Antibody Fv mutations against a Streptomyces DUF6233 protein

The surface covered by this antibody Fv takes in a helix, nearby strand and loop residues, and the C-terminal tail of its target, a DUF6233 domain-containing protein from Streptomyces. All structures and outcomes here come from model predictions, and none was measured in an experiment.

Target, possibly one domain of the full protein: MPEVQWRIQYGIGAVRRPVMVHTGDCSMGMARSRPTSREQAVQALTQGVEACPICRADSGLGMLEA

Starting Fv: VH: EVQLVQSGAEVKKPGSSVKVSCKASGYTSTINLYHWVRQAPGQGLEWIGYIISRIGETKYAQKFQGRVTLTSDKSTSTAYMELSSLRSEDTAVYYCARHEIPGSPLVVWGQGTTVTVSS VL: DIQMTQSPSSLSASVGDRVTITCRASEHIEVWLSWYQQKPGKVPKLLIYNADILEEGVPSRFSGSGSGTDFTLTISSLQPEDVATYYCQHSKNLPLTFGQGTRLEIK

Backbone model:
């Protein structure tokens, strides 16, 4: 079983703003990202942070229909 | 426009249980996560827990662990909160609230359900 | 658990005044903070999320600022319809917790 963590990618500004949620193994988000819990990843998506279109963390979290 | 319509007010005796419903109405593409929050008379807001309706995943505040059960019925777009072993301090207005997912931080609140626990 | 402490607990101000309400987190919550408005007899309404992003439909006189542990809600020019209790709430981790509320009245 993968022990993949979820990751939140942050922007560059003076205030580190979350900009994208990735699966832990997503290569697109390795720079400027930090591991996060499933619970925090869920909250990030509910607070308007987008899911990575490549790894589709929103689908992996079970938050999409179908 | 999405609305959350909750079941009506309830008067309960100590030791009993209450089950509050929260039905989503109106057109939406996805309704996936419901929060439950309560507010005792004259007091502030207290988070109870959430359910991700598609998969049935629940998380509860430790204070309610063991007494609260959140469920949902995806076919009717309805979320439920059941609170057992009621005490007078459980007297409050209970709210459901949800977010639109993905990509939009919409927060829609139900109208609230008053639960009064008295002997 | 992360505690959210608001100040002041209540305040009274005149129409047109600039109003500032603060919220302090017991731990660093980055920008994972929301502000809610609850008018008397009404349900809570989201005003601001991610510390400083205004929810759609919220008047531009409302603004938020801060990161880390110290956050501020500002109403640039108080209006009569702003009579309400204001709550901050963090979403950094579980459990979600609210501040105790700030009751705002107009004299």
């Amino acid at each position: 079983m993968p022990e993949v963590q979820w990751r939140i990618q942050y922007g560059i500004g003076a205030v580190r703003r979350p900009v994208m949620v990735h699966t832990g193994d997503c290569s697109m988000g390795m720079a400027r990202s930090r591991p996060t819990s499933r619970e925090q990843a869920v909250q990030a998506l509910t607070q308007g942070v987008e899911a990575c279109p490549i790894c589709r963390a929103d689908s992996g979290l079970g938050m999409l229909e179908a | 426009e999405v609305q959350l319509v909750q079941s009506g007010a309830e008067v309960k005796k100590p030791g009993s249980s209450v089950k509050v419903s929260c039905k989503a109405s109106g057109y939406t593409s996805t309704i996936n996560l419901y929060h439950w929050v309560r507010q005792a008379p004259g007091q502030g807001l207290e988070w109870i827990g959430y359910i991700i309706s598609r998969i049935g995943e629940t998380k509860y505040a430790q204070k309610f662990q063991g007494r609260v059960t959140l469920t949902s019925d995806k076919s009717t777009s309805t979320a439920y909160m059941e609170l057992s072993s009621l005490r007078s301090e459980d007297t409050a207005v209970y709210y459901c609230a949800r977010h639109e997912i993905p990509g939009s931080p919409l927060v829609v609140w139900g109208q609230g359900t008053t639960v009064t626990v008295s002997s | 658990d992360i505690q959210m402490t608001q100040s002041p607990s209540s305040l009274s101000a005149s129409v047109g005044d600039r109003v500032t309400i603060t919220c302090r987190a017991s731990e660093h919550i980055e920008v994972w903070l929301s502000w809610y408005q609850q008018k008397p007899g009404k349900v809570p309404k989201l005003l601001i999320y991610n510390a400083d992003i205004l929810e759609e439909g919220v008047p531009s006189r409302f603004s938020g600022s801060g990161s880390g542990t110290d956050f501020t809600l500002t109403i640039s020019s108080l209006q009569p319809e702003d009579v309400a209790t204001y709550y901050c709430q963090h979403s950094k981790n579980l459990p979600l917790t609210f501040g105790q509320g700030t009751r705002l009245e107009i004299k």

Binder residues carry H: for the heavy chain or L: for the light chain, and target residues have no prefix. Numbering is sequential along each chain. Each mutant is compared with the parent, meaning the best design so far. At first this is the starting Fv, which cannot be placed on the target with confidence.

L:S91→T, in CDR-L3, is predicted to stabilize the complex. The Fv now takes up a defined position, with the threonine against Q47 on the target helix. Threonine keeps serine's hydroxyl and adds a methyl group, which may fill space beside the glutamine. This mutant becomes the parent.

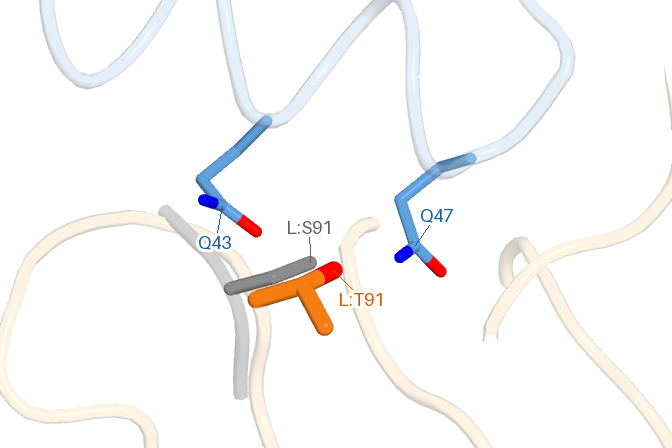
L:S91→T beside Q43 and Q47, with the old side chain in gray, the new one in orange and target residues in blue. In every panel, a dashed line is a polar contact in that particular model; a bond that most other predictions lack is treated as absent in the text.

L:W32→F, in CDR-L1, ranks lower. The tryptophan lies across P18, Q40, A44 and V49, bridging the helix and nearby loops, whereas the mutant has no reliable placement. Phenylalanine is still aromatic, but its smaller ring probably cannot span this patch.

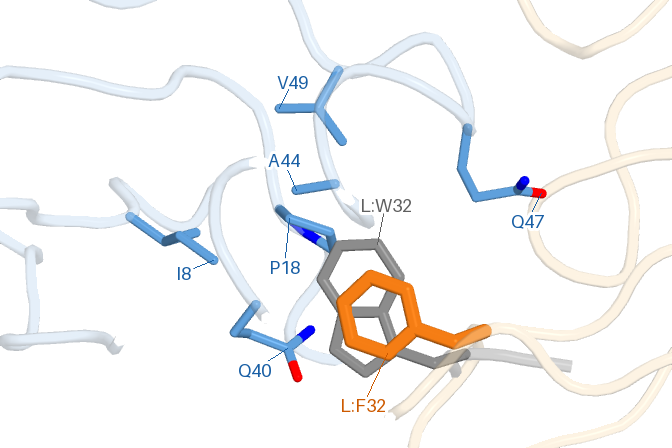
L:W32→F among I8, P18, Q40, A44, Q47 and V49.

The framework mutation L:Y49→V is predicted to be advantageous. Tyrosine rests against Q47, which valine only grazes. In CDR-H3, H:G103 gains a backbone-to-backbone hydrogen bond with L45, while H:H99 loses its bond to the T46 backbone. Removing the bulky ring may let the helix settle differently between the chains. The valine is carried forward.

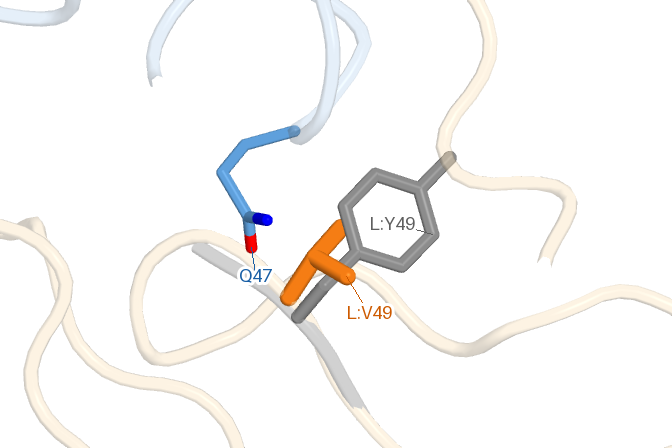
L:Y49→V next to Q47.

With L:W32→N, predicted binding is far weaker. Tryptophan covers I8, P18, Q40, A44 and V49 in this parent, and asparagine makes no lasting contact. Its neighbors let go too, L:E30 of Y10 and L:V31 of P18, although L:S67 picks up V15. A short polar side chain seems a poor match for this mostly nonpolar surface.

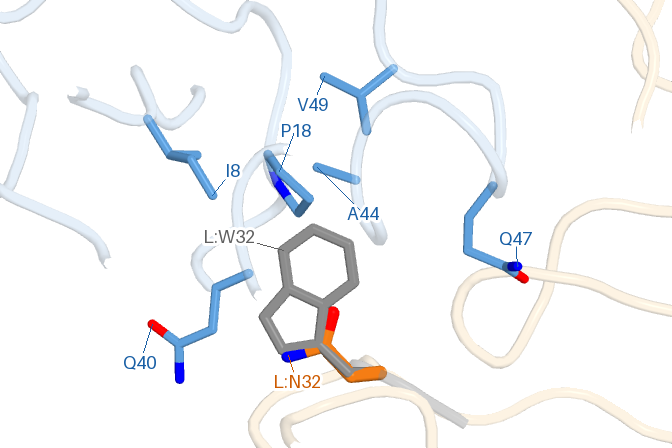
L:W32→N with I8, P18, Q40, A44, Q47 and V49.

H:I52→T, in CDR-H2, is predicted to be very damaging. Isoleucine meets V42 on the helix, and with threonine the Fv no longer docks convincingly. Both side chains are beta-branched, so the likely cost is the shorter reach and a hydroxyl placed at a hydrophobic contact.

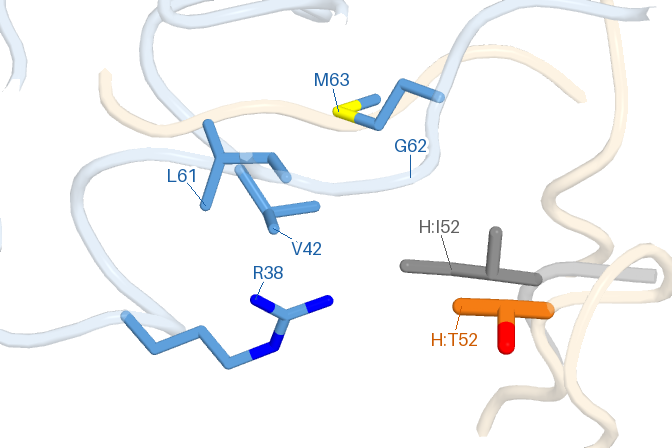
H:I52→T, laid onto the parent's pose, near R38, V42, L61, G62 and M63.

L:T91→G is predicted to destabilize the complex severely. The glycine backbone hydrogen-bonds to Q47, but threonine's packing is gone, as is the bond from L:S34 to Q47. New contacts from H:N32 to G62 and M63 do not make up the difference. Taken with the serine result, this suggests that Q47 needs some side-chain bulk to lean on here.

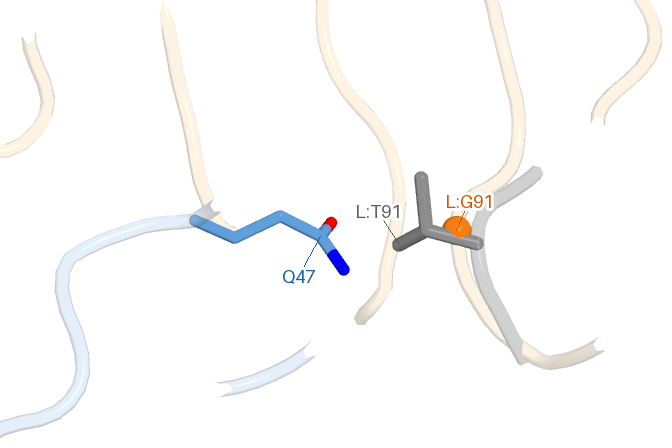
L:T91→G beside Q47.

H:L33→Y, in CDR-H1, ranks far lower. Leucine only brushes V42, T46 and M63, yet tyrosine leaves the Fv's position uncertain. Light contact need not mean spare room, and a long, rigid ring may not fit between the helix and the tail.

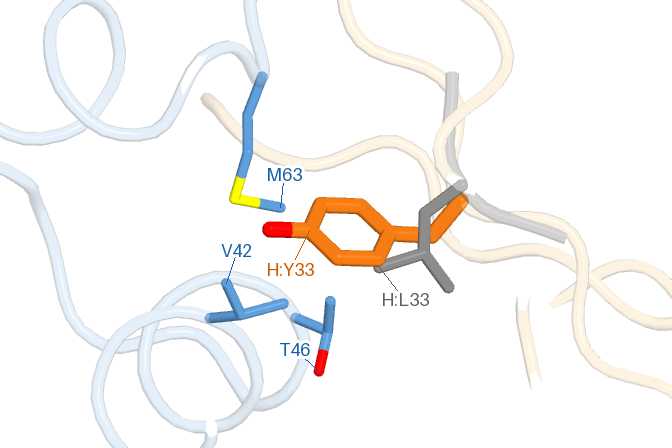
H:L33→Y, superimposed on the parent's pose, with V42, T46 and M63.

H:I101→V, in CDR-H3, is predicted to be tolerated, ranking about level with the parent. Neither residue touches the target consistently, which may be why trimming a carbon matters so little. H:I52 gains contact with M63, but the parent stays as it is.

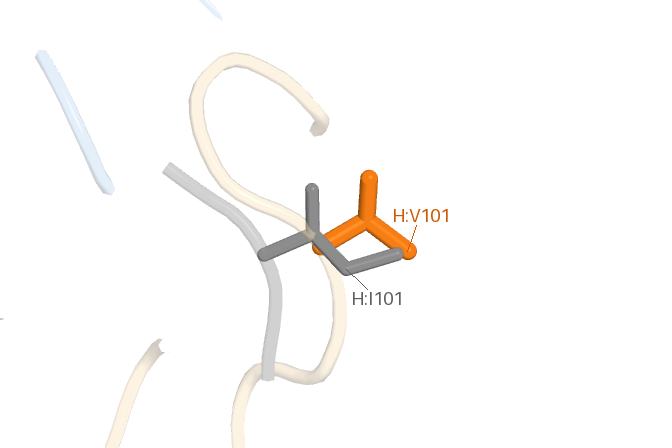
H:I101→V, with no target residue close enough to draw.

L:L96→Q, in CDR-L3, is predicted to be harmful. Leucine sits against Q43, and glutamine keeps that contact while adding a hydrogen bond. Elsewhere H:N32 gains bonds to the tail, and H:G103 loses its bond to L45. The contacts do not readily explain the decline, though burying an amide may cost more than its new bond repays.

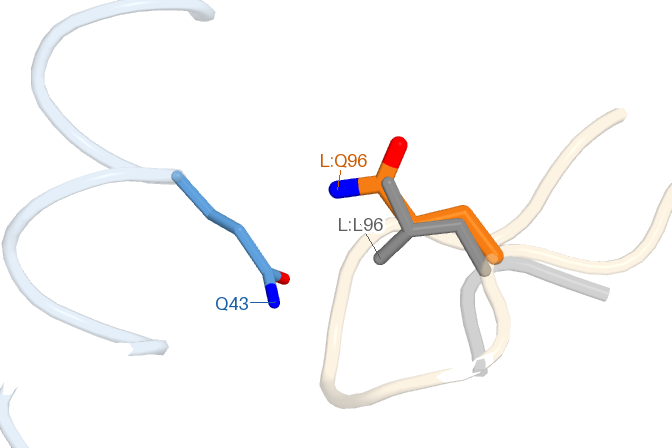
L:L96→Q next to Q43.

Together, H:G103→W and L:S34→Y are predicted to be highly damaging. In the parent, the glycine backbone bonds to L45 and the CDR-L1 serine bonds to Q47, while the mutant finds no dependable pose. Both mutations put large rings where small residues approach the helix, so crowding is plausible, but neither can be blamed alone.

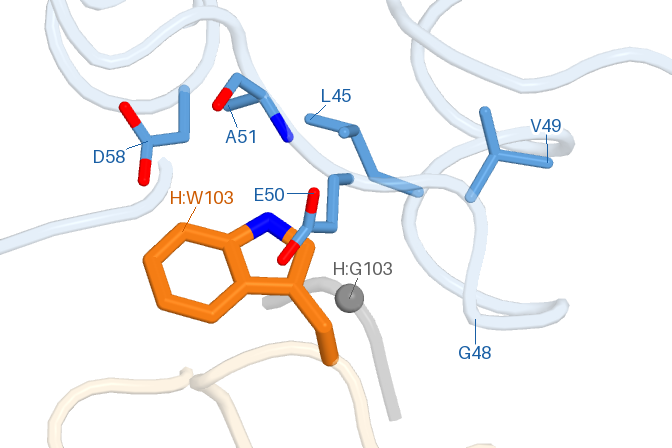
H:G103→W with L45, G48, V49, E50, A51 and D58.

Predicted binding is much weaker for L:W32→L. The tryptophan's spread over I8, P18, Q40, A44 and V49 gives way to an unresolved placement. Since leucine, phenylalanine and asparagine all fall short, the patch appears to need the breadth of the indole ring, beyond simple hydrophobicity.

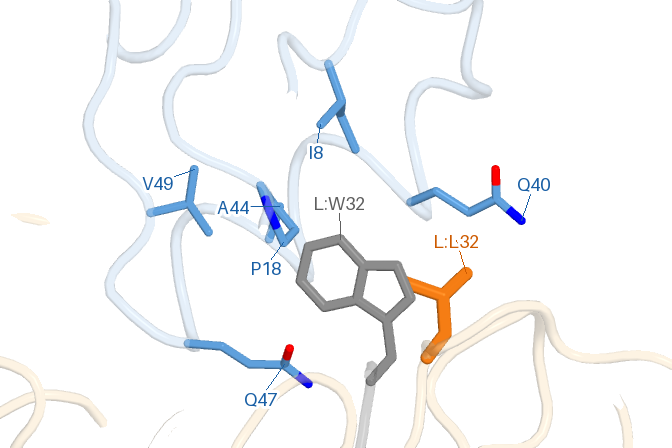
L:W32→L amid I8, P18, Q40, A44, Q47 and V49.

The mutant combining H:E57→I in CDR-H2 and L:L94→F in CDR-L3 ranks far lower. Isoleucine still touches R38 but cannot form glutamate's salt bridge with it. Phenylalanine keeps leucine's contact with E39 and also reaches Q43. Meanwhile H:I52 parts from V42, H:R54 from L64 and H:G103 from L45. The lost charge pair, the added bulk or both could be responsible.

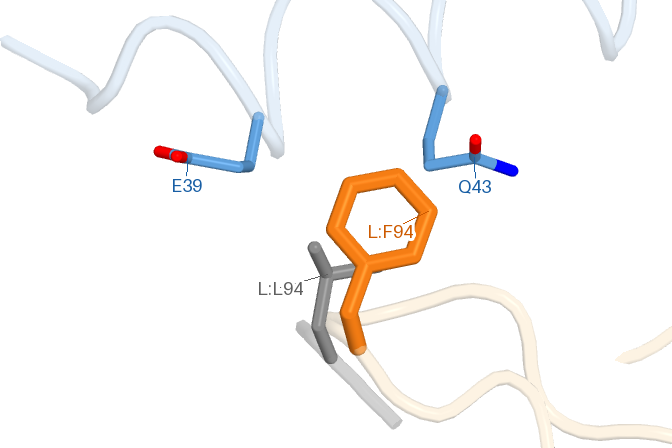
L:L94→F beside E39 and Q43.

Pairing H:N32→W in CDR-H1 with L:L94→A is predicted to destabilize the complex. Asparagine lies against E65, which the larger tryptophan hardly touches. Alanine trades leucine's packing against E39 for a backbone hydrogen bond, and the salt bridge from H:K59 to E39 disappears. A looser hold on either glutamate could account for the result, and the two mutations cannot be separated.

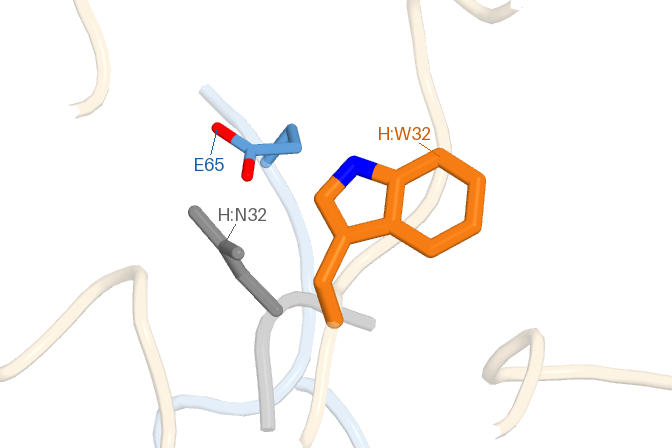
H:N32→W near E65.

H:G103→A is predicted to be harmless, with no real gain, and is not kept. The backbone bond to L45 goes and alanine makes no persistent contact, but H:H99 regains its bond to the T46 backbone. CDR-H3 seems to have alternative, roughly equivalent ways of holding the helix.

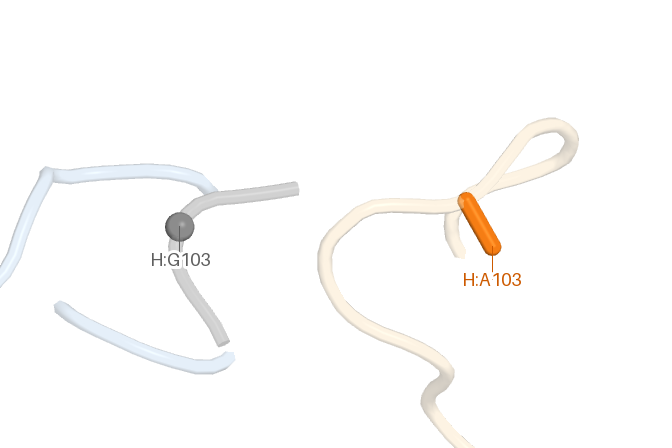
H:G103→A, with the parent laid onto the new pose and no target residue near enough to draw.

L:E30→K, in CDR-L1, is predicted to be very harmful. Glutamate hydrogen-bonds to Y10 and forms a salt bridge with R34, while lysine keeps only the Y10 bond. The charge reversal probably turns attraction to R34 into repulsion, and added heavy-chain contacts with M63 do not rescue the mutant.

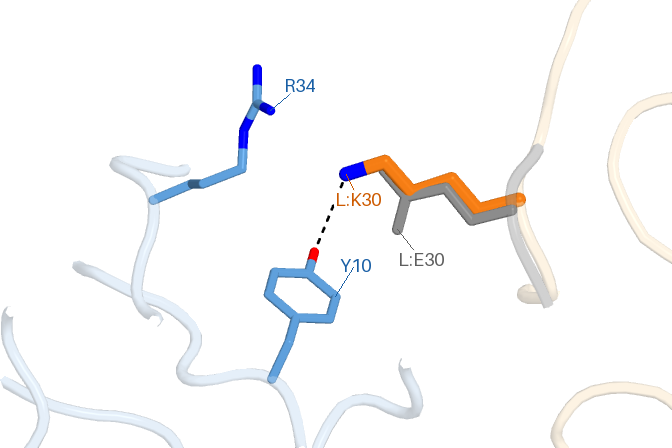
L:E30→K with Y10 and R34.

With H:P105→N in CDR-H3 and L:L94→P, predicted binding is stronger. The asparagine gives up the old proline's contact with Q47, while the new light-chain proline sits against E39 as leucine did. Around them, L:W32 gains Q47 and loses I8, L:E30 packs against Y10, and the H:H99 bond to T46 replaces the H:G103 bond to L45. Because proline restricts the backbone, the benefit may come from altered loop shapes, though neither mutation is tested alone. Both pass into the parent.

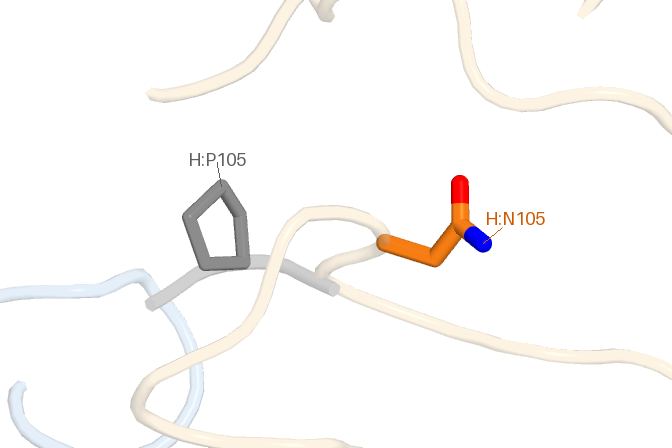
H:P105→N, with the previous parent laid onto the new pose and no target residue within drawing range.

H:Y50→F, in CDR-H2, ranks lower. Tyrosine skims E39, V42 and Q43, and phenylalanine skims only Q43. The hydroxyl may suit this polar stretch of the helix, but such faint contacts leave the reason uncertain.

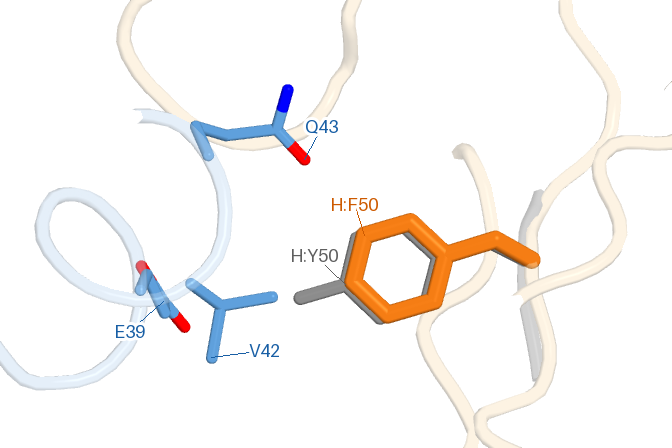
H:Y50→F near E39, V42 and Q43.

H:Y27→F, in CDR-H1, leaves predicted binding essentially unchanged. Neither ring engages the target steadily, so this hydroxyl seems to contribute little to the interface. The parent keeps its tyrosine.

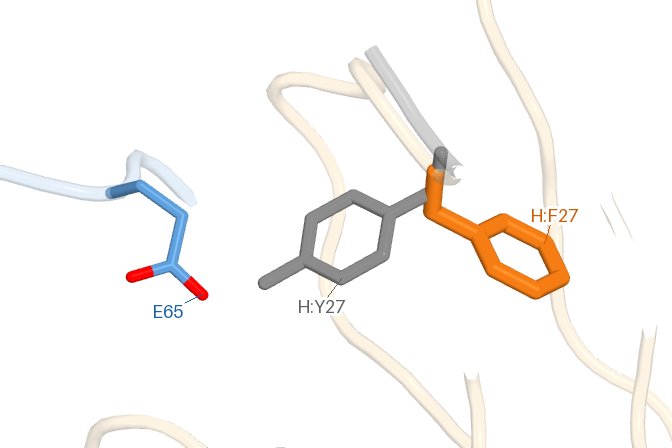
H:Y27→F shown with E65.

The best design overall carries L:S91→T, L:Y49→V, H:P105→N and L:L94→P. It ranks far higher than the starting Fv, and its interface is predicted with moderate confidence.

Final Fv: VH: EVQLVQSGAEVKKPGSSVKVSCKASGYTSTINLYHWVRQAPGQGLEWIGYIISRIGETKYAQKFQGRVTLTSDKSTSTAYMELSSLRSEDTAVYYCARHEIPGSNLVVWGQGTTVTVSS VL: DIQMTQSPSSLSASVGDRVTITCRASEHIEVWLSWYQQKPGKVPKLLIVNADILEEGVPSRFSGSGSGTDFTLTISSLQPEDVATYYCQHTKNPPLTFGQGTRLEIK

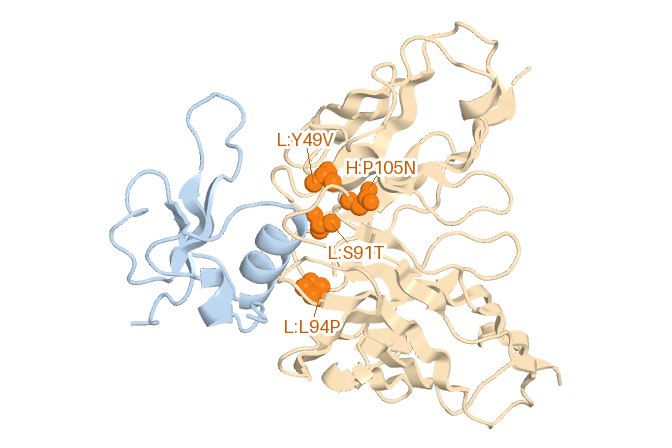
The final complex, with the target in pale blue, the binder in pale orange and side chains that differ from the start as orange spheres.

The predictions favor a binder that surrounds Q47 with compact side chains: threonine at L:91 and valine at L:49 for packing, with L:S34 and L:N50 supplying hydrogen bonds. Beside them, L:32 calls for tryptophan to cover P18, A44 and V49. Along the helix, they favor aliphatic residues, with H:I52 on V42 and M63, H:L33 on M63 and L:L96 on Q43, and they prefer tyrosine to phenylalanine at H:50. Proline at L:94 and asparagine at H:105 are supported only as a pair.

At the edges, the modelled interface matches charges, pairing H:E57 with R38, H:K59 with E39 and L:D52 with R17, and glutamate is much preferred to lysine at L:30. H:T30, H:N32 and H:R54 hydrogen-bond to the tail, while conservative changes at H:27, H:101 and H:103 make little predicted difference. The predictions argue against shrinking L:W32 or L:T91, making H:I52 or L:L96 polar, and placing large rings at H:33 or at H:103 and L:34 together.